# Editing a minibinder against a Deinococcus TolC family protein

The starting design was a 78-residue minibinder that laid its first two helices against a mostly helical face of a TolC family protein from Deinococcus.

Target sequence: MTFPLLTLTTENLQDATVELCRATNELERSARVLAEVKFELEGQEASLITAGVEGKNEAERKANLRLKLAKKYAELHGAELGAAQARRDVEVARIQLDGLRYQLRLLEVRQGGRA

Starting binder: MSDEEILKQLLPNKLVMEIFLDANGGNSFLKEIKEFAKDTIQRILRVMKNIYKKLGKEEEYEKIKKKADKKIEEYEKQ

Backbone model:
Amino acid sequence: MTFPLLTLTTENLQDATVELCRATNELERSARVLAEVKFELEGQEASLITAGVEGKNEAERKANLRLKLAKKYAELHGAELGAAQARRDVEVARIQLDGLRYQLRLLEVRQGGRA
Amino acid sequence: MSDEEILKQLLPNKLVMEIFLDANGGNSFLKEIKEFAKDTIQRILRVMKNIYKKLGKEEEYEKIKKKADKKIEEYEKQ
Repeated sequence: MTFPLLTLTTENLQDATVELCRATNELERSARVLAEVKFELEGQEASLITAGVEGKNEAERKANLRLKLAKKYAELHGAELGAAQARRDVEVARIQLDGLRYQLRLLEVRQGGRA
Repeated sequence: MSDEEILKQLLPNKLVMEIFLDANGGNSFLKEIKEFAKDTIQRILRVMKNIYKKLGKEEEYEKIKKKADKKIEEYEKQ
């Protein structure tokens, strides 16, 4: 945990809430992209295997399949990184909101606790 | 910080949370935001109750509480 806690203000509360909305939307979008890329890659693998992959042995055939799909595997990696970042953004947004709520709890205790 | 200053800070916070509670986004993630808003409103009301009691203004608090409770009930019926 490396982010400082926000001071409880109306602006910070509203901004943190809006950011959770934004981050959650991005997570849903990036998850759909990842699923689409995975589906496309599986289809292209099946097509190439059915058509026959060149190679003298299994290791060479696997290497040739990987080379033919290199751009698709790179696309998959990018989608995985995007989804991972979106998950972290949601986590950060939740931590910020929890911090603001914690400051409100402290205020409750002070009002009820009589110092 | 004085009791009046605390109320001045809390009232806008409550109103913003009520706006989020009323939002019509239609997505599953919106439920998480609305649950946070409900919980935050209820915590603010508890602080306000104590302050209004100290100021001898419990009737003003009860009006605020009734309006907020109605909004929470409307959300919970969905």

All structures and effects described here were computed predictions rather than measurements.

On binder helix 1, P12, N13 and V16 gathered around target T10, with N13 hydrogen-bonding to it, while F20 lay across target Q14, T17 and V18. On helix 2, I33, F36, I44 and V47 covered a leucine-rich strip that included target L20, L13, L97, L104 and L107. Binder E32, D39 and R46 formed salt bridges with target R94, R101 and E108, respectively. Each design was made from the best one so far, called the template.

1. In the P12I/K54R variant, the predicted interaction with the target was weakened. P12 had rested on target T10, and K54 had only grazed target Q111. The variant could not be placed reliably, so there were no new contacts to explain the loss.

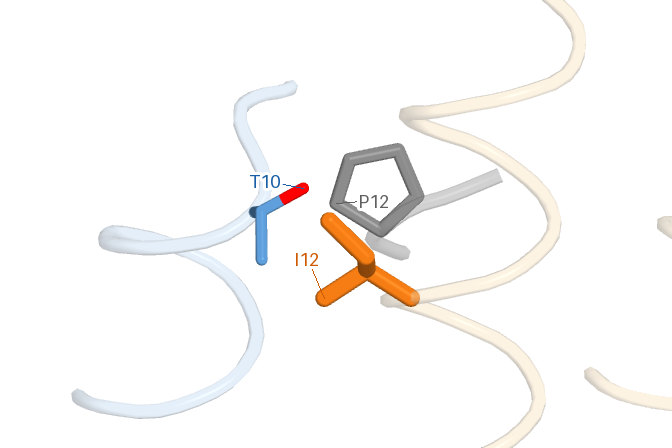
P12I beside target T10, with the old side chain gray, the new one orange and target residues blue. In every panel, a dashed line is a polar contact in that particular model; the description keeps to bonds found in a majority of the models.

2. For P12T/V16Q/F29A, predicted binding was lower. P12 and V16 had both met target T10, V16 also met target Q14, and F29 had brushed target C21, T24 and E28. No dependable pose emerged. Making the helix 1 patch more polar may have hurt, but the edits were not separated.

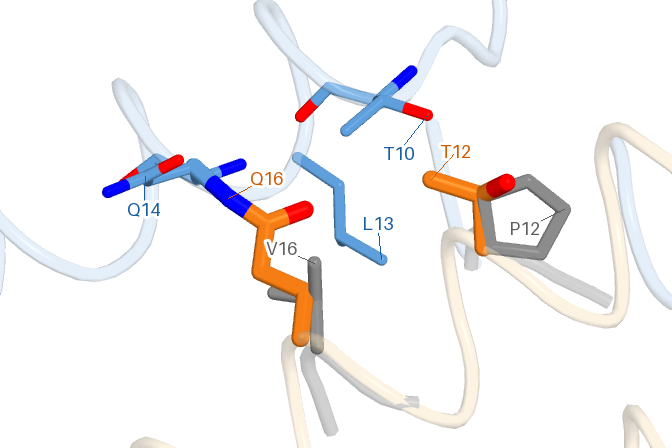
V16Q and P12T with target T10, L13 and Q14.

3. The R43S/R46E/K54R variant was predicted to bind worse. R43S removed a positive charge near target R101, but R46E put an acid where arginine had paired with target E108. Repulsion there was a plausible cause, although the uncertain pose and the accompanying edits left it unproven.

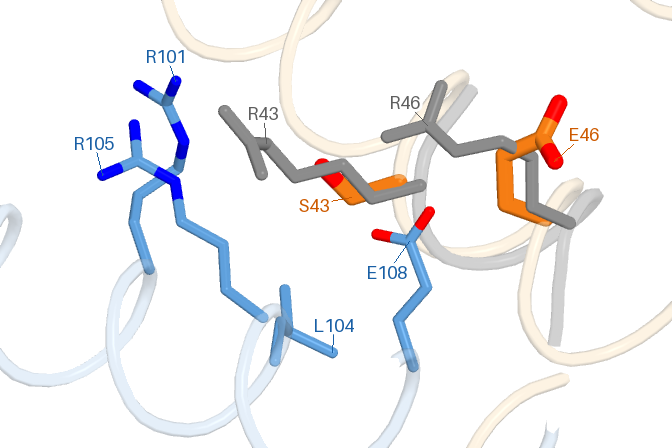
R43S and R46E with target R101, L104, R105 and E108.

4. Incorporating F29A boosted predicted affinity. The ring had only skimmed target C21, T24 and E28, and alanine kept a light touch on T24. The binder shifted, losing the N13 hydrogen bonds to target T10 while Q9 and L10 reached target T9 and L8. The bulky ring had perhaps hindered seating. This design became the template.

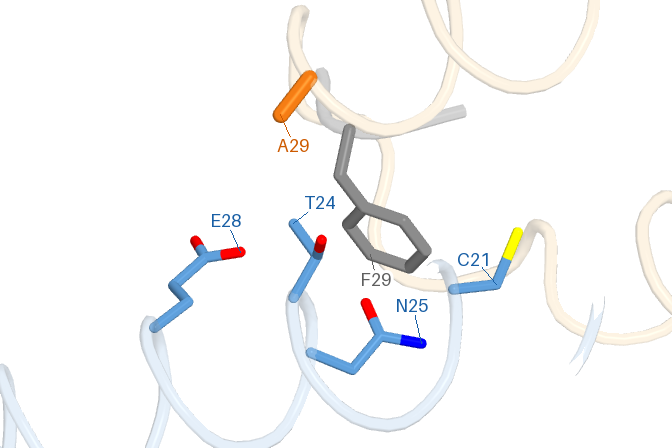
F29A with target C21, T24, N25 and E28.

5. In the I6L/I33E/K54E variant, the modelled interaction was greatly weakened. I6 had lain against target L107 and I33 against target L20 and C21, while K54 had no lasting contact. The variant found no convincing placement. A carboxylate on the nonpolar patch beneath position 33 was the likeliest culprit, since burying a charge is costly.

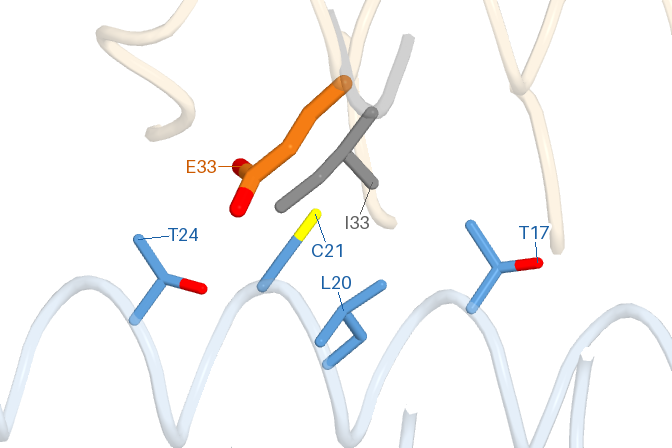
I33E, with the variant laid onto the earlier pose, near target T17, L20, C21 and T24.

6. For P12T/D39Y, computed binding was lower. In this template P12 hardly reached target T10 and D39 had no regular partner, so the old contacts explained little, and the new pose was uncertain. Every design replacing P12 had fared worse, though always with other edits present.

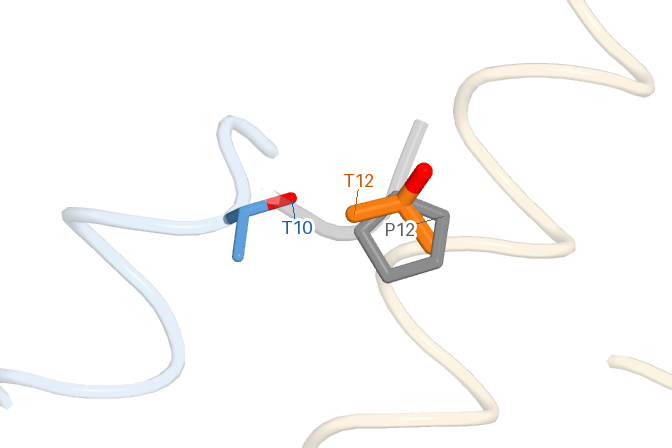
P12T beside target T10.

7. The V16F variant was expected to bind less well. Valine had made only glancing contact with target Q14, and with phenylalanine the binder could not be positioned with confidence. The site probably lacked room for an aromatic ring.

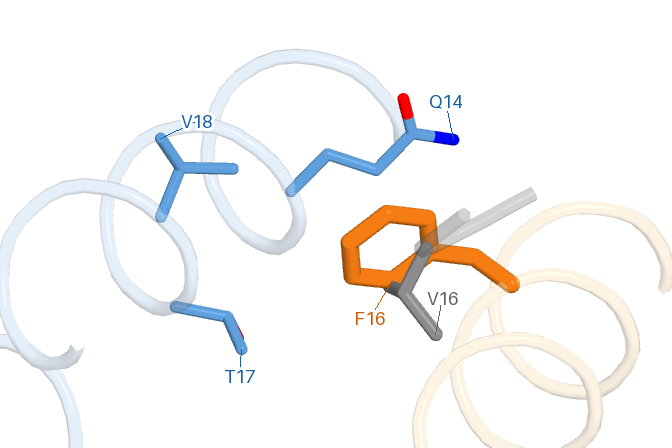
V16F with target Q14, T17 and V18.

8. Incorporating Q9L/T40M/N50K greatly boosted predicted affinity. Q9 had hydrogen-bonded to the target backbone at L5, whereas leucine lightly touched target L6, L8 and L107. Position 40 moved from target L13 to R101 and L104, and K50 settled against target Q111, which asparagine had only grazed. The pose shifted, restoring the bond from N13 to the backbone of target T10. Longer side chains plausibly reached the target's nonpolar surfaces better, though no single edit could take the credit. All three joined F29A in the template.

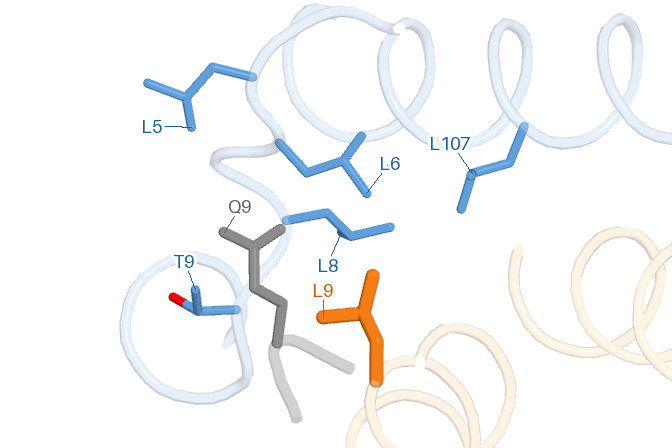
Q9L with target L5, L6, L8, T9 and L107.

9. In the K14Y/I33L variant, the predicted interaction was much weaker. Position 14 stayed clear of the target, while L33 kept the contact with target T17 and added L20. However, N13 and V16 lost their hold on target T10. Leucine's different branching may have disturbed the fit, but an effect of the tyrosine could not be excluded.

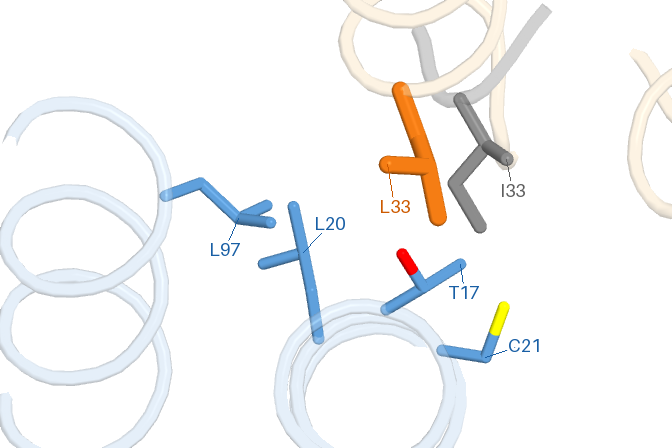
I33L with target T17, L20, C21 and L97.

10. For I6A/A29I/E32A, modelled binding was lower. A6 lost the faint contacts with target L107 and Q111, and I29 sat on target T24 as alanine had. E32A removed both a salt bridge to target R94 and contact with target L20. The binder shifted and N13 left target T10. The lost bridge and renewed bulk at position 29 were both reasonable suspects.

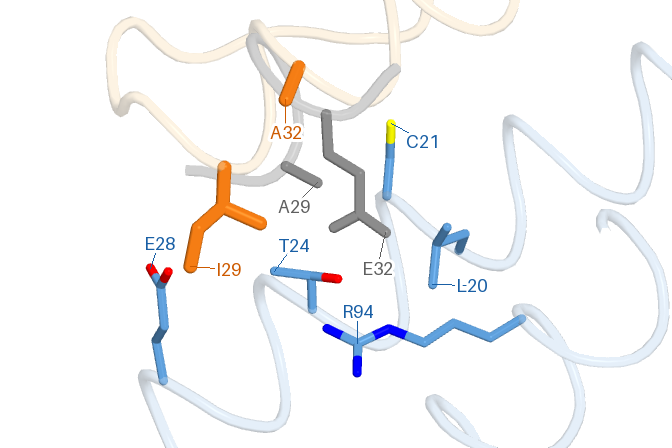
A29I and E32A with target L20, C21, T24, E28 and R94.

11. The I33V/R46K variant was predicted to bind about as well as the template, which was kept. Valine, beta-branched like isoleucine, met target L20 and C21 instead of T17. K46 gave up the salt bridge to target E108, and D39 lost its bridge to target R101. Either those pairs mattered little, or gains such as M17 against target T17 compensated.

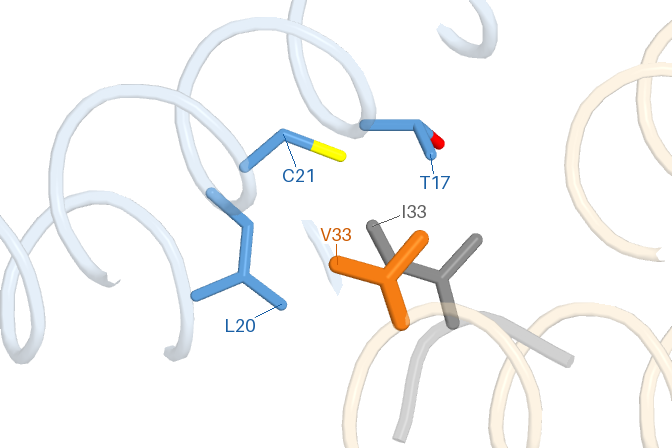
I33V with target T17, L20 and C21.

12. Incorporating D22E left predicted affinity essentially unaltered. Neither acid engaged the target, so an extra methylene with the same charge presumably had little to act on. The edit was not carried forward.

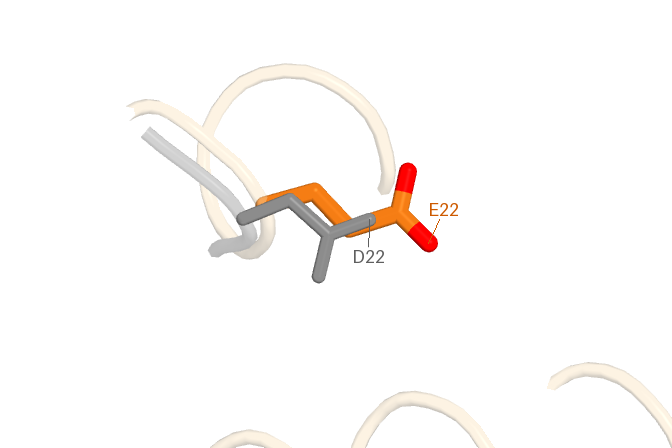
D22E, with no target residue near enough to draw.

13. In the L9M/L10I/K54E variant, the computed interaction was sharply weakened. L9 and L10 had both brushed target L107, and L10 also target L104. Their replacements lay loosely toward target L8 and T10, with I10 still grazing L107, while E54 skimmed target Q111 as lysine had. The pose moved, taking N13 off target T10 and L13. These light contacts did not single out a cause.

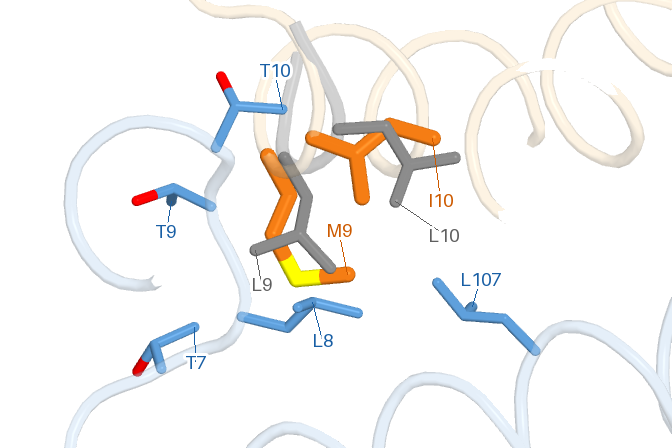
L9M and L10I, with the old binder laid onto the new pose, near target T7, L8, T9, T10 and L107.

14. For E32Y/M40W, predicted binding was far lower. Y32 stayed on target L20 and R94 but exchanged the salt bridge for a hydrogen bond. W40 kept methionine's partners and added target L8, L13 and L100, yet N13 and V16 lost packing against target T10. The large indole may have pushed helix 1 out of place, and the missing charge pair may also have mattered.

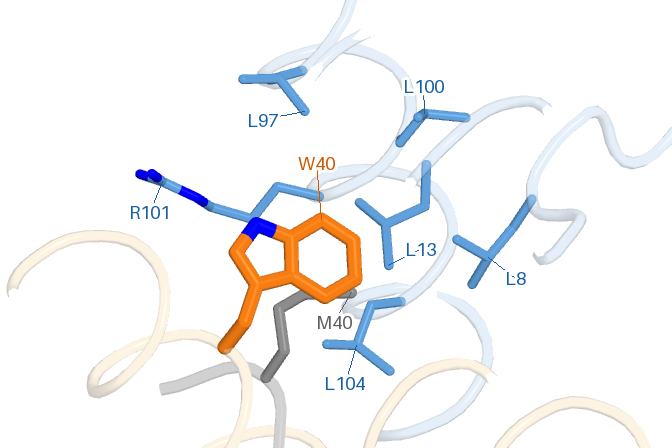
M40W with target L8, L13, L97, L100, R101 and L104.

15. The N13I/F36L variant was expected to bind about equally, and the template stood. N13 had hydrogen-bonded to the target backbone at L8 and T10, whereas isoleucine simply lay along target L8, T9 and T10. L36 kept target L97 and R101 but lost L13. Nonpolar contact could apparently substitute for the asparagine's hydrogen bonds.

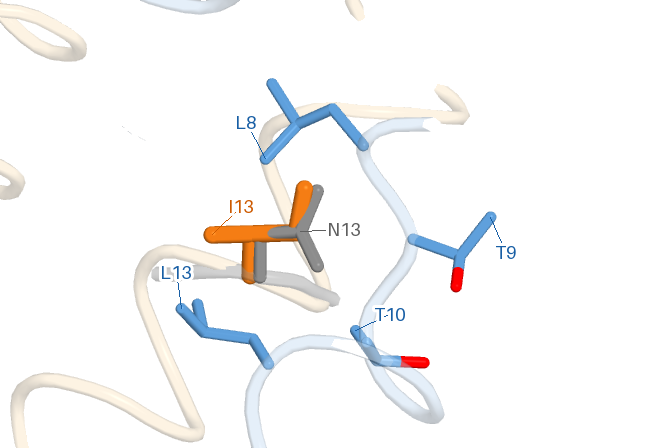
N13I with target L8, T9, T10 and L13.

16. Incorporating M40L greatly reduced predicted affinity. Leucine retained target R101 and L104 and added L13, but F20 came off target Q14 and N27 lost its hydrogen bond to target N25. As a lone edit, this showed that hydrophobicity at position 40 was not enough. Methionine's flexible, unbranched chain probably fitted where a branched one could not.

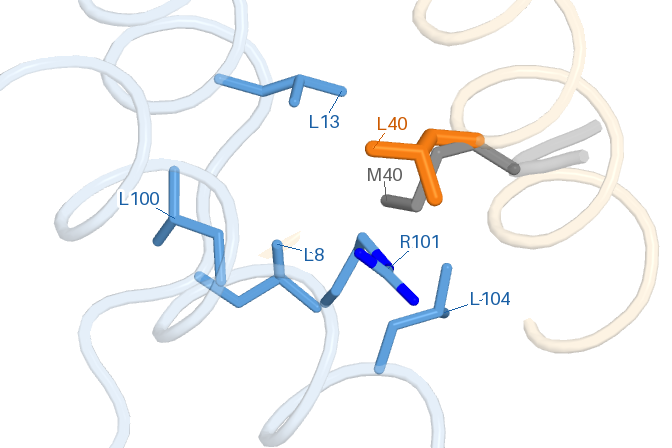
M40L with target L8, L13, L100, R101 and L104.

17. In the N13V/K14Y variant, the predicted interaction was strengthened. Valine gave up the backbone hydrogen bonds and rested on target L13, while Y14, like lysine, made no lasting contact. Binder L9, L10 and A29 now packed against target L8, L104 and C21, respectively. A compact nonpolar residue at 13 may have allowed closer seating, although its effect was not isolated from K14Y. Both edits were kept.

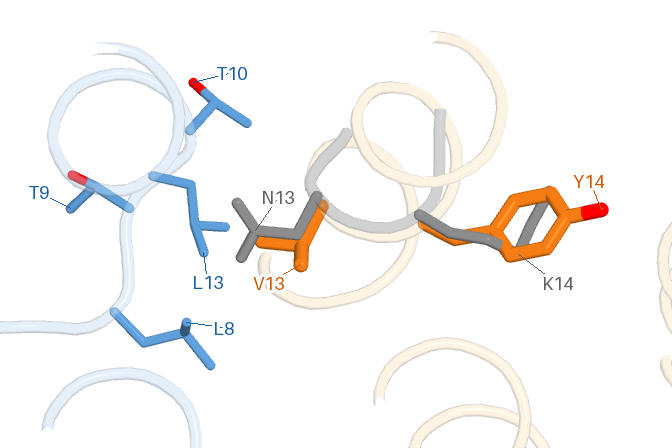
N13V and K14Y with target L8, T9, T10 and L13.

Design 17 was the best overall, predicted to bind far better than the start. It carried Q9L, N13V, K14Y, F29A, T40M and N50K.

Final binder: MSDEEILKLLLPVYLVMEIFLDANGGNSALKEIKEFAKDMIQRILRVMKKIYKKLGKEEEYEKIKKKADKKIEEYEKQ

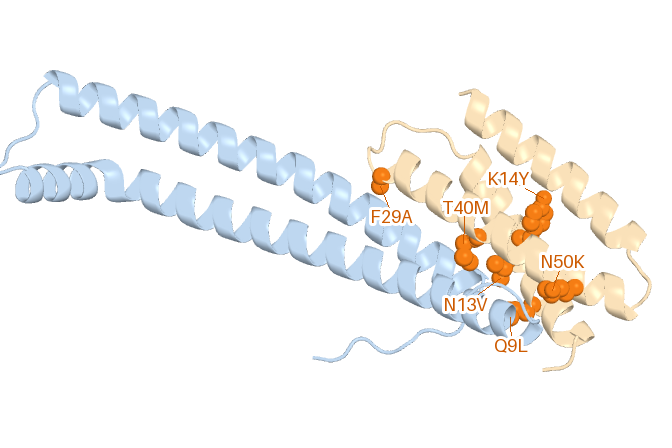
The final complex, with the target pale blue, the binder pale orange and side chains that differ from the start as orange spheres.

For this target, the predictions favored a nonpolar face of carefully matched size. On helix 1, that meant L9 and L10 against target L8 and L104, V13 and M17 on target L13, a modest V16 on target T10, and F20 across target Q14 and T17. On helix 2, it meant a small residue at 29, a beta-branched one at 33, a hydrophobic one at 36, and methionine at 40 against target R101 and L104. Single edits gave the firmest evidence, at positions 16, 29 and 40. Around this core, E32 paired with target R94, R43 and R46 paired with target E108, and K50 lay on target Q111.

The predictions disfavored aromatic bulk at 16 or 29 and leucine at 40. With less certainty, because the edits came in groups, they also disfavored tryptophan at 40, leucine at 33, acids at 33, 46 or 54, and replacing P12 or E32. Side chains that touched more of the target did not necessarily help, and what seemed to matter was whether both helices could stay seated together.